# Design review: a nanobody against a globin family protein

The starting design is a 113-residue nanobody that sits across two helical stretches of its target, a globin family profile domain-containing protein.

Target: MKLSDLLSIHESLELAAERVDDLVPLVYERFFALRPDARALFGNDALGRGRMFNETLTMILECTQEVGYLEGIVEREVGDHREYGATLSMYESYFEAVVQAMQDAVGESWTPSHEESWRRQLKHLMSIVARHAQIADGPLNH

Starting nanobody: QVQLVESGGGLVQPGRSLRLSCAASGYDISLKPMAWYRQAPGKQRELVASIISRGRSRYADSVKGRFTISRDNGKNTVYLQMNSLKPEDTAVYYCNVKFLQYWGQGTQVTVSS

The two are predicted to dock like this:
């Protein structure tokens, strides 16, 4: 990860901190608008919503490759015989919701540099999720 | 490994003051938004105060004018000065990086007449 991306992400989080108390409601409002079917998975699970966002943010800020809680969701979805592409589409929508929520929280101070940095990091996370989904879906890929 | 250790709680009479400290280790707080939260028995954890790296602060309505959040980045520490304490301030107090959930054991504040 580029140092300039990390600094831009920290700057956007500081700007968000001046305006909102909690990002999680903003993220999931956007996510449920993009993916109404996700309400069944996350709508009544406040702890799960918090853990999912906390893991996402930790992976970006600490540059970790571990996808603990996200990996557990992927394994559950594959176990329910969902298609590999449908599962990845849901995570893609979740990461889009994260960007939109950050833009909402930062408001007029949101810049193209903030957006590019967030999208670059979330694209990297998407590649990690896709790798873990493929491993969890191993028998189905053979 | 991020560790946040709260201290400075205690039992005090209404109208008195306490100063809480939050020492961070394994994490440099100097460019991070920090916050104090509290959880009373049977209630959900609530945000009390937050402070960005440049020092601007936000407060819950219930504590405005009585509590002051501050930070000392050189000591990697955040403070909560609590004045004019009331029985309804009784809770376990936690610090954290804003938007993250590195919850520790907290520090108990009890305000009892």
């Amino acid at each position: 990860m580029k140092l300039s991306d990390l600094l831009s992400i920290h700057e956007s989080l500081e700007l968000a901190a001046e305006r909102v108390d909690d990002l999680v409601p903003l993220v999931y409002e956007r996510f449920f608008a993009l993916r109404p079917d996700a309400r069944a998975l996350f709508g009544n699970d406040a702890l799960g919503r918090g853990r999912m966002f906390n893991e996402t943010l930790t992976m970006i800020l600490e540059c970790t490759q571990e996808v603990g809680y996200l990996e557990g969701i992927v394994e559950r979805e594959v176990g329910d015989h969902r298609e590999y592409g449908a599962t990845l589409s849901m995570y893609e929508s979740y990461f889009e919701a994260v960007v939109q929520a950050m833009q909402d929280a930062v408001g007029e101070s949101w810049t193209p540099s903030h957006e590019e940095s967030w999208r670059r990091q979330l694209k990297h996370l998407m590649s990690i999720v896709a790798r873990h989904a493929q491993i969890a879906d191993g028998p189905l890929n053979h | 490994q991020v560790q946040l250790v709260e201290s400075g709680g205690g039992l005090v009479q209404p109208g008195r003051s306490l100063r809480l400290s939050c020492a961070a280790s394994g994490y440099d707080i100097s460019l991070k938004p920090m916050a104090w939260y509290r959880q009373a028995p049977g209630k959900q954890r609530e945000l009390v105060a937050s402070i960005i790296s440049r020092g601007r602060s936000r407060y819950a309505d219930s504590v405005k004018g009585r509590f002051t959040i501050s930070r000392d980045n050189g000591k990697n520490t955040v403070y909560l000065q609590m004045n004019s304490l009331k029985p309804e301030d009784t809770a376990v107090y936690y610090c954290n990086v804003k938007f993250l959930q590195y919850w520790g054991q907290g520090t108990q504040v009890t305000v009892s007449s």

Nothing here is measured: every structure is computed, and every binding outcome is inferred from those structures. Numbering runs sequentially along each chain, not by an antibody scheme.

The binder's CDR1 touches target His10, Glu14, Ala17 and Glu62, while CDR2 faces the acidic row of Glu14, Glu18 and Asp21. CDR3 lies between the target's Leu13 to Leu23 stretch and the helix bearing Asn54 and Leu57. Each mutant is made from, and compared with, the best design so far, called the working design.

## 1. Phe99Arg

Phe99Arg makes predicted binding much weaker, and the complex cannot be modelled with confidence. In CDR3, the phenylalanine rests against target Leu13, Ala16, Ala17, Val20, Asp22 and Leu23. This pocket is mostly nonpolar, so it probably accommodates a charged arginine poorly.

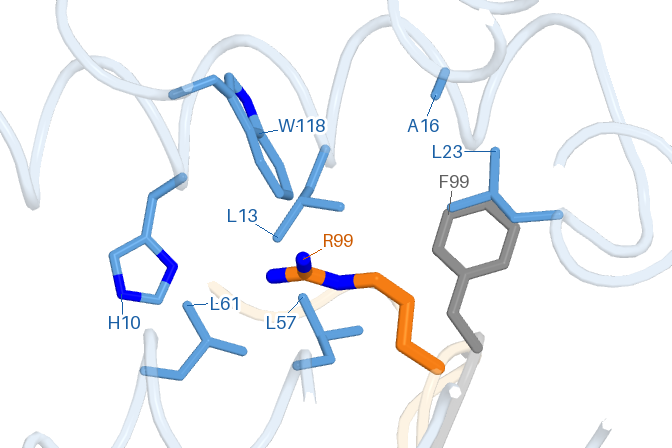
Phe99Arg laid onto the earlier pose, with the old side chain gray, the new one orange and target residues, including Leu13, Ala16 and Leu23, blue. Only one of the repeated predictions is pictured each time, with dashes for its possible hydrogen bonds; only those that persist from model to model count as bonds in the text.

## 2. Arg56Tyr and Arg58Tyr

With Arg56Tyr and Arg58Tyr, predicted binding is far weaker and no reliable placement emerges. In CDR2, Arg56 forms a salt bridge with target Glu18, while Arg58 forms one with Asp21 and hydrogen-bonds to the Glu18 backbone. Neutral tyrosines cannot replace that charge pairing, which may explain the loss.

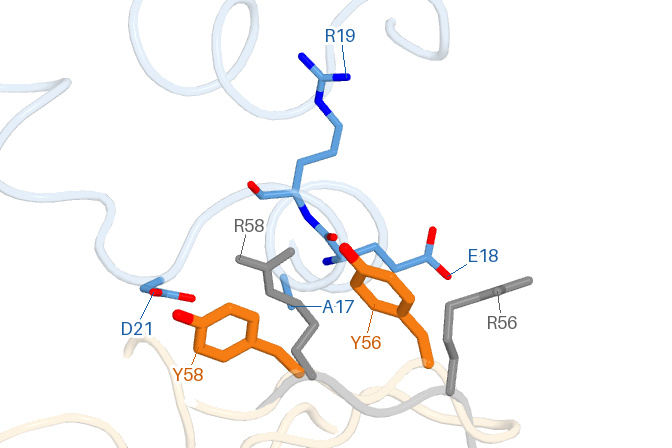
Arg56Tyr and Arg58Tyr laid onto the earlier pose, near target Glu18, Arg19 and Asp21.

## 3. Arg58Pro and Leu100Ser

Combining Arg58Pro with Leu100Ser leaves predicted binding much weaker and the pose uncertain. Proline has neither the charge nor the hydrogen-bond donors that arginine offers target Glu18 and Asp21. In CDR3, serine gives up the nonpolar bulk that leucine sets against target Leu57. Either mutation could be responsible.

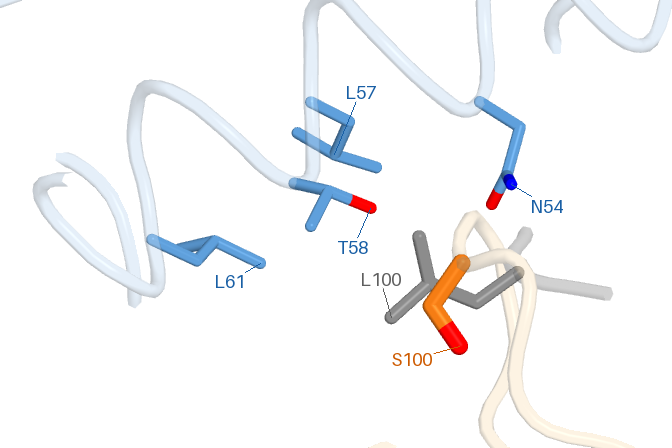
Leu100Ser laid onto the earlier pose, near target Asn54, Leu57 and Leu61.

## 4. Arg58Asn and Lys98Ala

Predicted binding is far weaker for Arg58Asn with Lys98Ala, and the binder finds no dependable position. Lys98, in CDR3, hydrogen-bonds to the backbone of target Ala17 and Val20 and lies against Asp21. Alanine has no side-chain donor, and asparagine cannot keep Arg58's salt bridge, so two positive charges near target Asp21 disappear together.

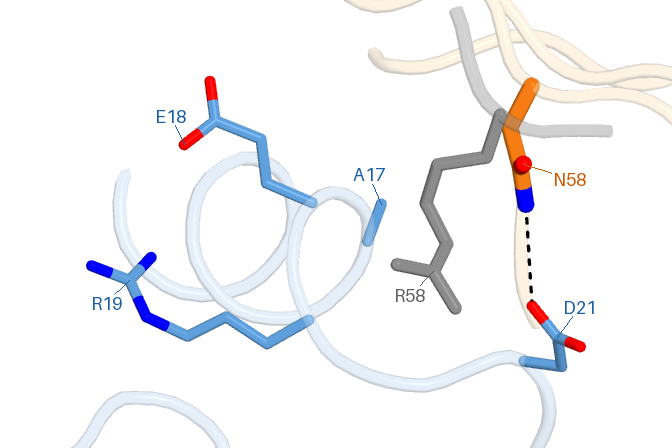
Arg58Asn beside target Ala17, Glu18, Arg19 and Asp21.

## 5. Ile52Arg and Phe99Val

The Ile52Arg and Phe99Val mutant shows much weaker predicted binding, with no trustworthy pose. Ile52, in CDR2, lies against target Ala17 and Glu18, where a long arginine may be cramped despite the nearby acid. Valine keeps position 99 nonpolar but probably underfills the pocket. The two effects cannot be separated.

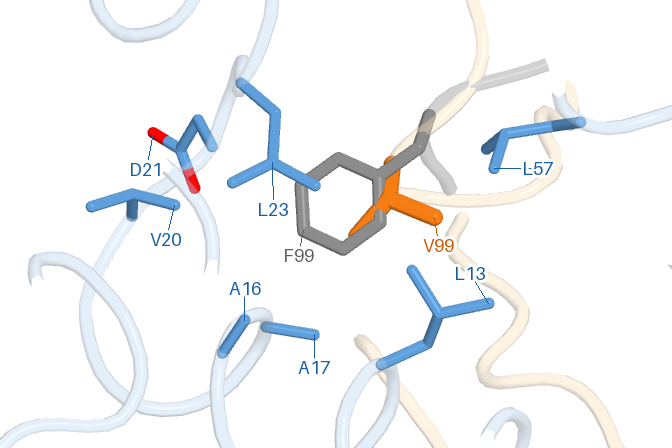
Phe99Val among target Leu13, Ala16, Ala17, Val20 and Leu23.

## 6. Leu31Thr

Leu31Thr gives weaker predicted binding. This CDR1 leucine only grazes target His10 and Glu14, and threonine retains just a faint contact with Glu14. Such marginal contacts do not clearly explain the result, though the substitution might affect the loop's shape.

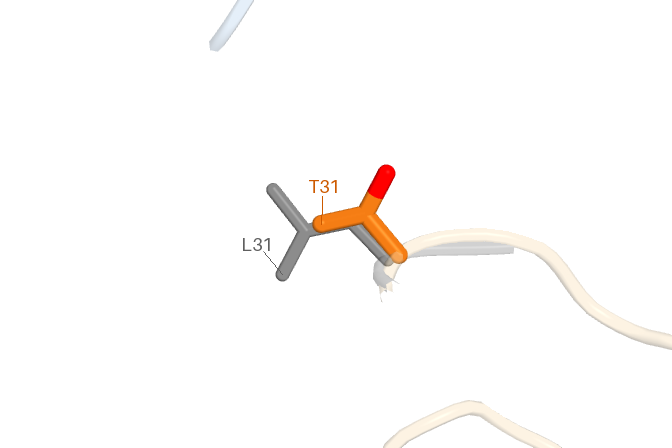
Leu31Thr, with no target residue close enough to be drawn.

## 7. Ile52Trp and Ser53Gly

Together, Ile52Trp and Ser53Gly make predicted binding far weaker, and the docking becomes unreliable. Ser53, in CDR2, hydrogen-bonds to target Glu14 through both backbone and side chain. Glycine removes the hydroxyl and may loosen the loop, while tryptophan may be too large for isoleucine's place against target Ala17 and Glu18.

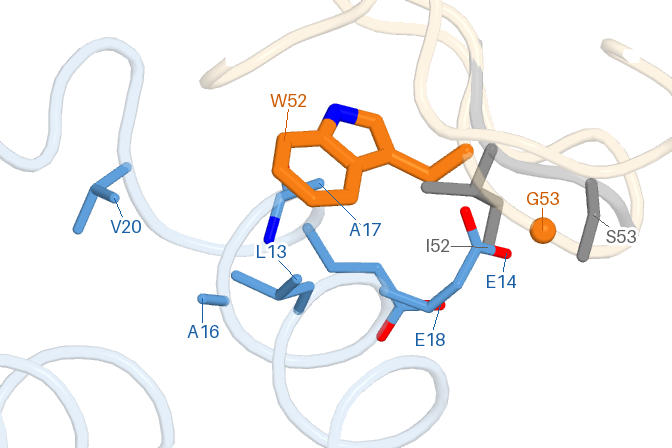
Ile52Trp and Ser53Gly laid onto the earlier pose, near target Glu14, Ala17 and Glu18.

## 8. Lys98Gly

On its own, Lys98Gly yields much weaker predicted binding and no credible pose. Target Ala17 and Val20 lie where a helix ends, a place where free backbone carbonyls suit a lysine's amino group. Losing those hydrogen bonds is a likely cause, although glycine could also make CDR3 too flexible.

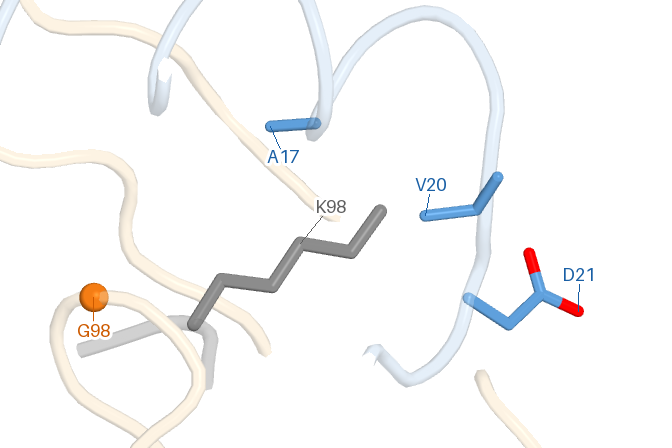
Lys98Gly beside target Ala17, Val20 and Asp21.

## 9. Arg58Gln and Lys98Met

Predicted binding becomes far weaker with Arg58Gln and Lys98Met, and the arrangement of the chains is uncertain. Both replacements are fairly long, but glutamine cannot form a salt bridge with target Asp21, and methionine cannot donate hydrogen bonds to the target backbone. Length without charge appears insufficient for this pair.

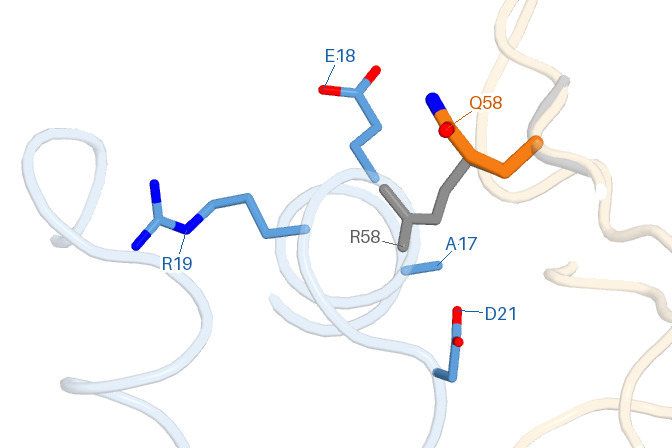
Arg58Gln laid onto the earlier pose, near target Glu18, Arg19 and Asp21.

## 10. Phe99Met and Leu100Asn

Phe99Met plus Leu100Asn makes predicted binding much weaker, leaving no convincing model of the complex. Methionine is nonpolar but lacks the broad, rigid ring that fills the pocket by target Ala16 and Leu23. Asparagine replaces a hydrophobic partner of target Leu57 with a polar amide. Both plausibly contribute.

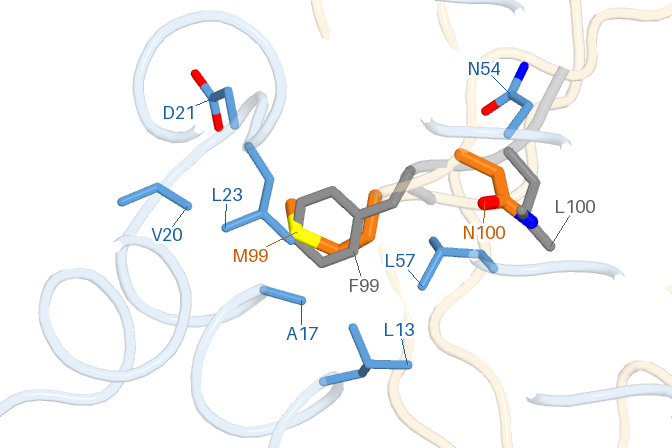
Phe99Met and Leu100Asn near target Leu13, Val20, Leu23 and Leu57.

## 11. Arg54Lys and Gln101Ser

Arg54Lys with Gln101Ser makes predicted binding stronger, and this mutant becomes the working design. In CDR2, Arg54 only brushes target Glu14 and Glu18, and lysine merely brushes Glu14. The clearer change is in CDR3: Gln101 bonds to target Asn54 through its backbone, whereas serine both hydrogen-bonds to that residue and sits snugly against it. A small polar side chain may fit better here, but neither mutation is tested alone.

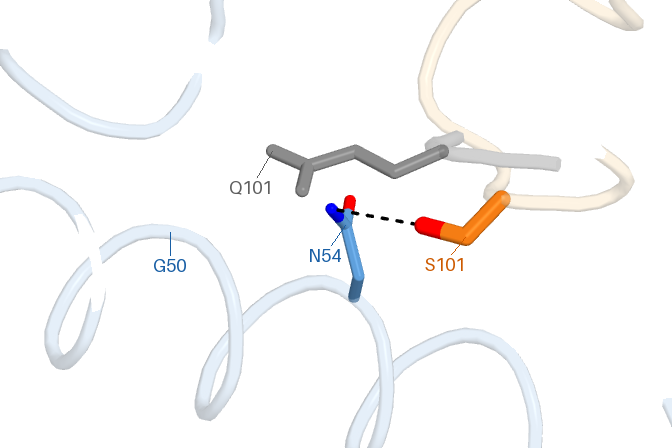
Gln101Ser beside target Gly50 and Asn54.

## 12. Ser53Tyr and Lys98Thr

Against the new working design, Ser53Tyr with Lys98Thr gives far weaker predicted binding and a doubtful pose. Tyrosine's hydroxyl sits too far out to mimic serine's bond to target Glu14. Threonine is uncharged and probably too short to reach the backbone of target Ala17 and Val20 as lysine does.

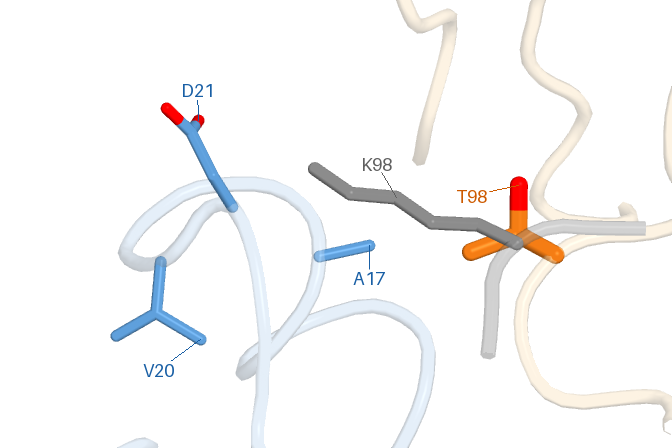
Lys98Thr laid onto the earlier pose, near target Ala17, Val20 and Asp21.

## 13. Ser50Gly and Leu100Trp

For Ser50Gly with Leu100Trp, predicted binding is much weaker. In CDR2, Ser50 scarcely reaches target Ala17, and glycine makes no consistent contact. Leu100 nestles against target Leu57 and Leu61 in the working design, but tryptophan lies against Asn54 instead. Binder Ser101 loses its hold on that asparagine, and framework Leu47 leaves target Asp21.

New contacts do not compensate: binder Tyr27 meets target Glu62, Leu31 meets His10, and Lys98 forms a salt bridge with Asp21. The bulky ring may shift the interface, though the glycine could also play a part.

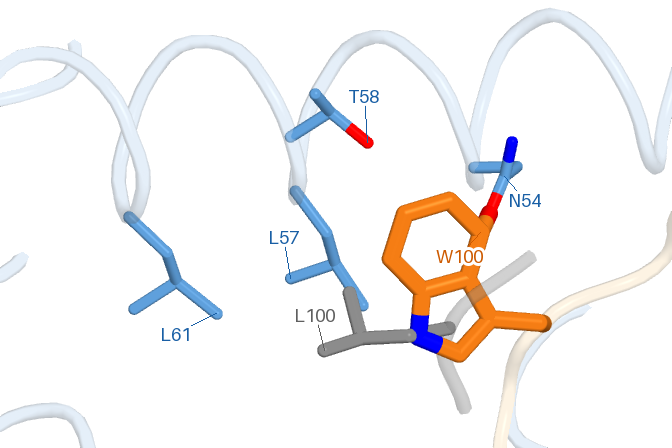
Leu100Trp near target Asn54, Leu57, Thr58 and Leu61.

## 14. Arg56Tyr and Arg58Lys

Arg56Tyr paired with Arg58Lys leaves predicted binding far weaker, without a well-defined pose. Tyrosine forfeits the salt bridge to target Glu18. Lysine keeps the charge at position 58 but may not span the target's Glu18 backbone and Asp21 as arginine's forked tip does. Since mutant 2 also carries Arg56Tyr, that mutation alone could account for both results.

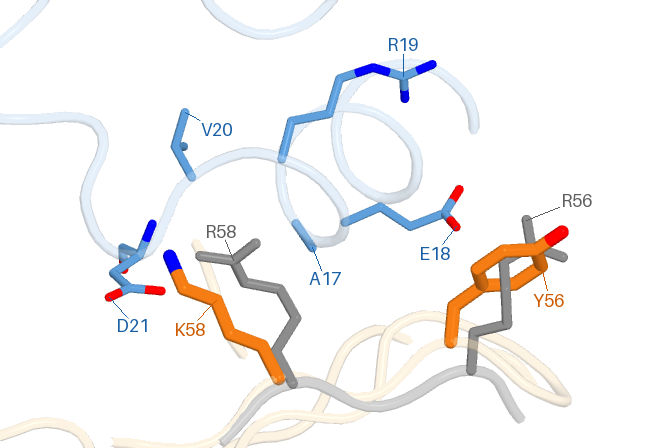
Arg56Tyr and Arg58Lys laid onto the earlier pose, near target Glu18, Val20 and Asp21.

## 15. Phe99Trp

Predicted binding is stronger with Phe99Trp, which is carried into the working design. Tryptophan keeps phenylalanine's contacts with target Ala16, Ala17, Val20, Asp22 and Leu23, and also reaches Leu13, Asp21 and Phe53. It hydrogen-bonds to the backbone of target Leu13, while its own backbone bonds to Asn54. The larger ring probably fills the pocket better, with an NH donor that phenylalanine lacks.

Nearby, binder Lys98 trades its bonds to target Ala17 and Val20 for one to the Asp21 backbone. Binder Arg56 and Arg58 gain contact with target Glu18 and Val20, respectively.

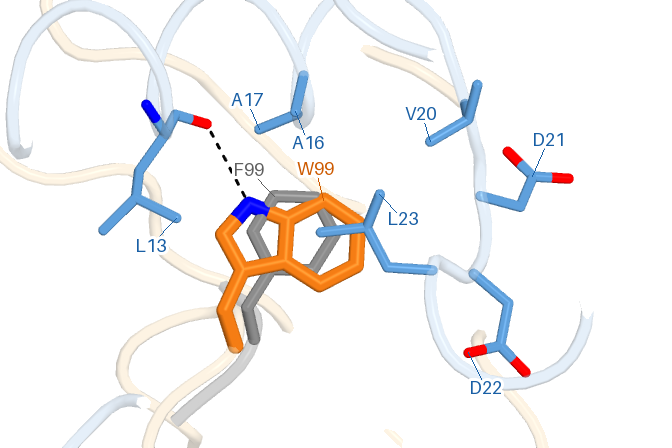
Phe99Trp among target Leu13, Ala16, Ala17, Val20 and Leu23.

## 16. Lys32Ser and Ile52Val

Lys32Ser and Ile52Val together give stronger predicted binding, and both are kept. In CDR1, Lys32 rests against target His10, whereas serine only skims His10 and Glu14. Valine preserves isoleucine's contacts with target Ala17 and Glu18 and adds Glu14. Smaller side chains may let the loops settle closer to the helix, but the credit cannot be divided.

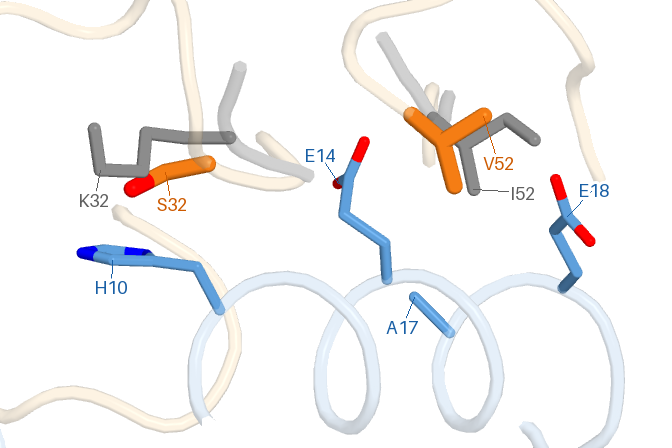
Lys32Ser and Ile52Val beside target His10, Glu14, Ala17 and Glu18.

## The final design

Mutant 16 is the best overall, carrying Lys32Ser, Ile52Val, Arg54Lys, Phe99Trp and Gln101Ser. Its predicted binding is much stronger than the starting design's, and its interface is modelled with confidence.

Final nanobody: QVQLVESGGGLVQPGRSLRLSCAASGYDISLSPMAWYRQAPGKQRELVASIVSKGRSRYADSVKGRFTISRDNGKNTVYLQMNSLKPEDTAVYYCNVKWLSYWGQGTQVTVSS

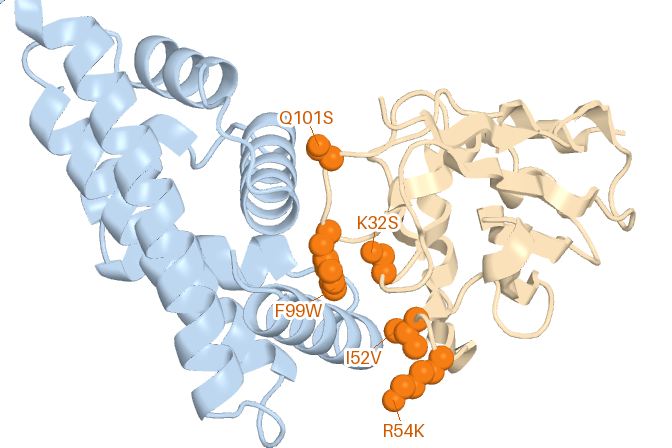
The whole final complex, with the target pale blue, the binder pale orange and side chains that differ from the start as orange spheres.

## What the target wants

The predictions favor a large aromatic residue at binder position 99, in the pocket lined by target Leu13, Ala16, Val20, Leu23 and Phe53. Tryptophan does best and arginine fares badly, both as single mutations. Beside it, the models favor leucine at binder position 100 against target Leu57 and Leu61, and a small polar Ser101, which in the final design touches target Asn54 and Glu55 and hydrogen-bonds to Thr58.

Along the target's acidic row, they favor positive charge and hydrogen-bond donors: binder Lys98 at the Asp21 backbone, Arg58 spanning Glu18 and Asp21, Arg56 against Glu18, and Ser53 bonded to Glu14. Compact, nonpolar Val52 suits the surface around target Ala17, and Leu31, which ends up against target His10, is worth keeping.

The predictions argue against stripping charge from binder positions 56, 58 and 98, putting bulky residues at 52, 53 or 100, and making 100 polar. Of these positions only 98 is changed alone, so the advice for the others rests on paired mutations and is less certain.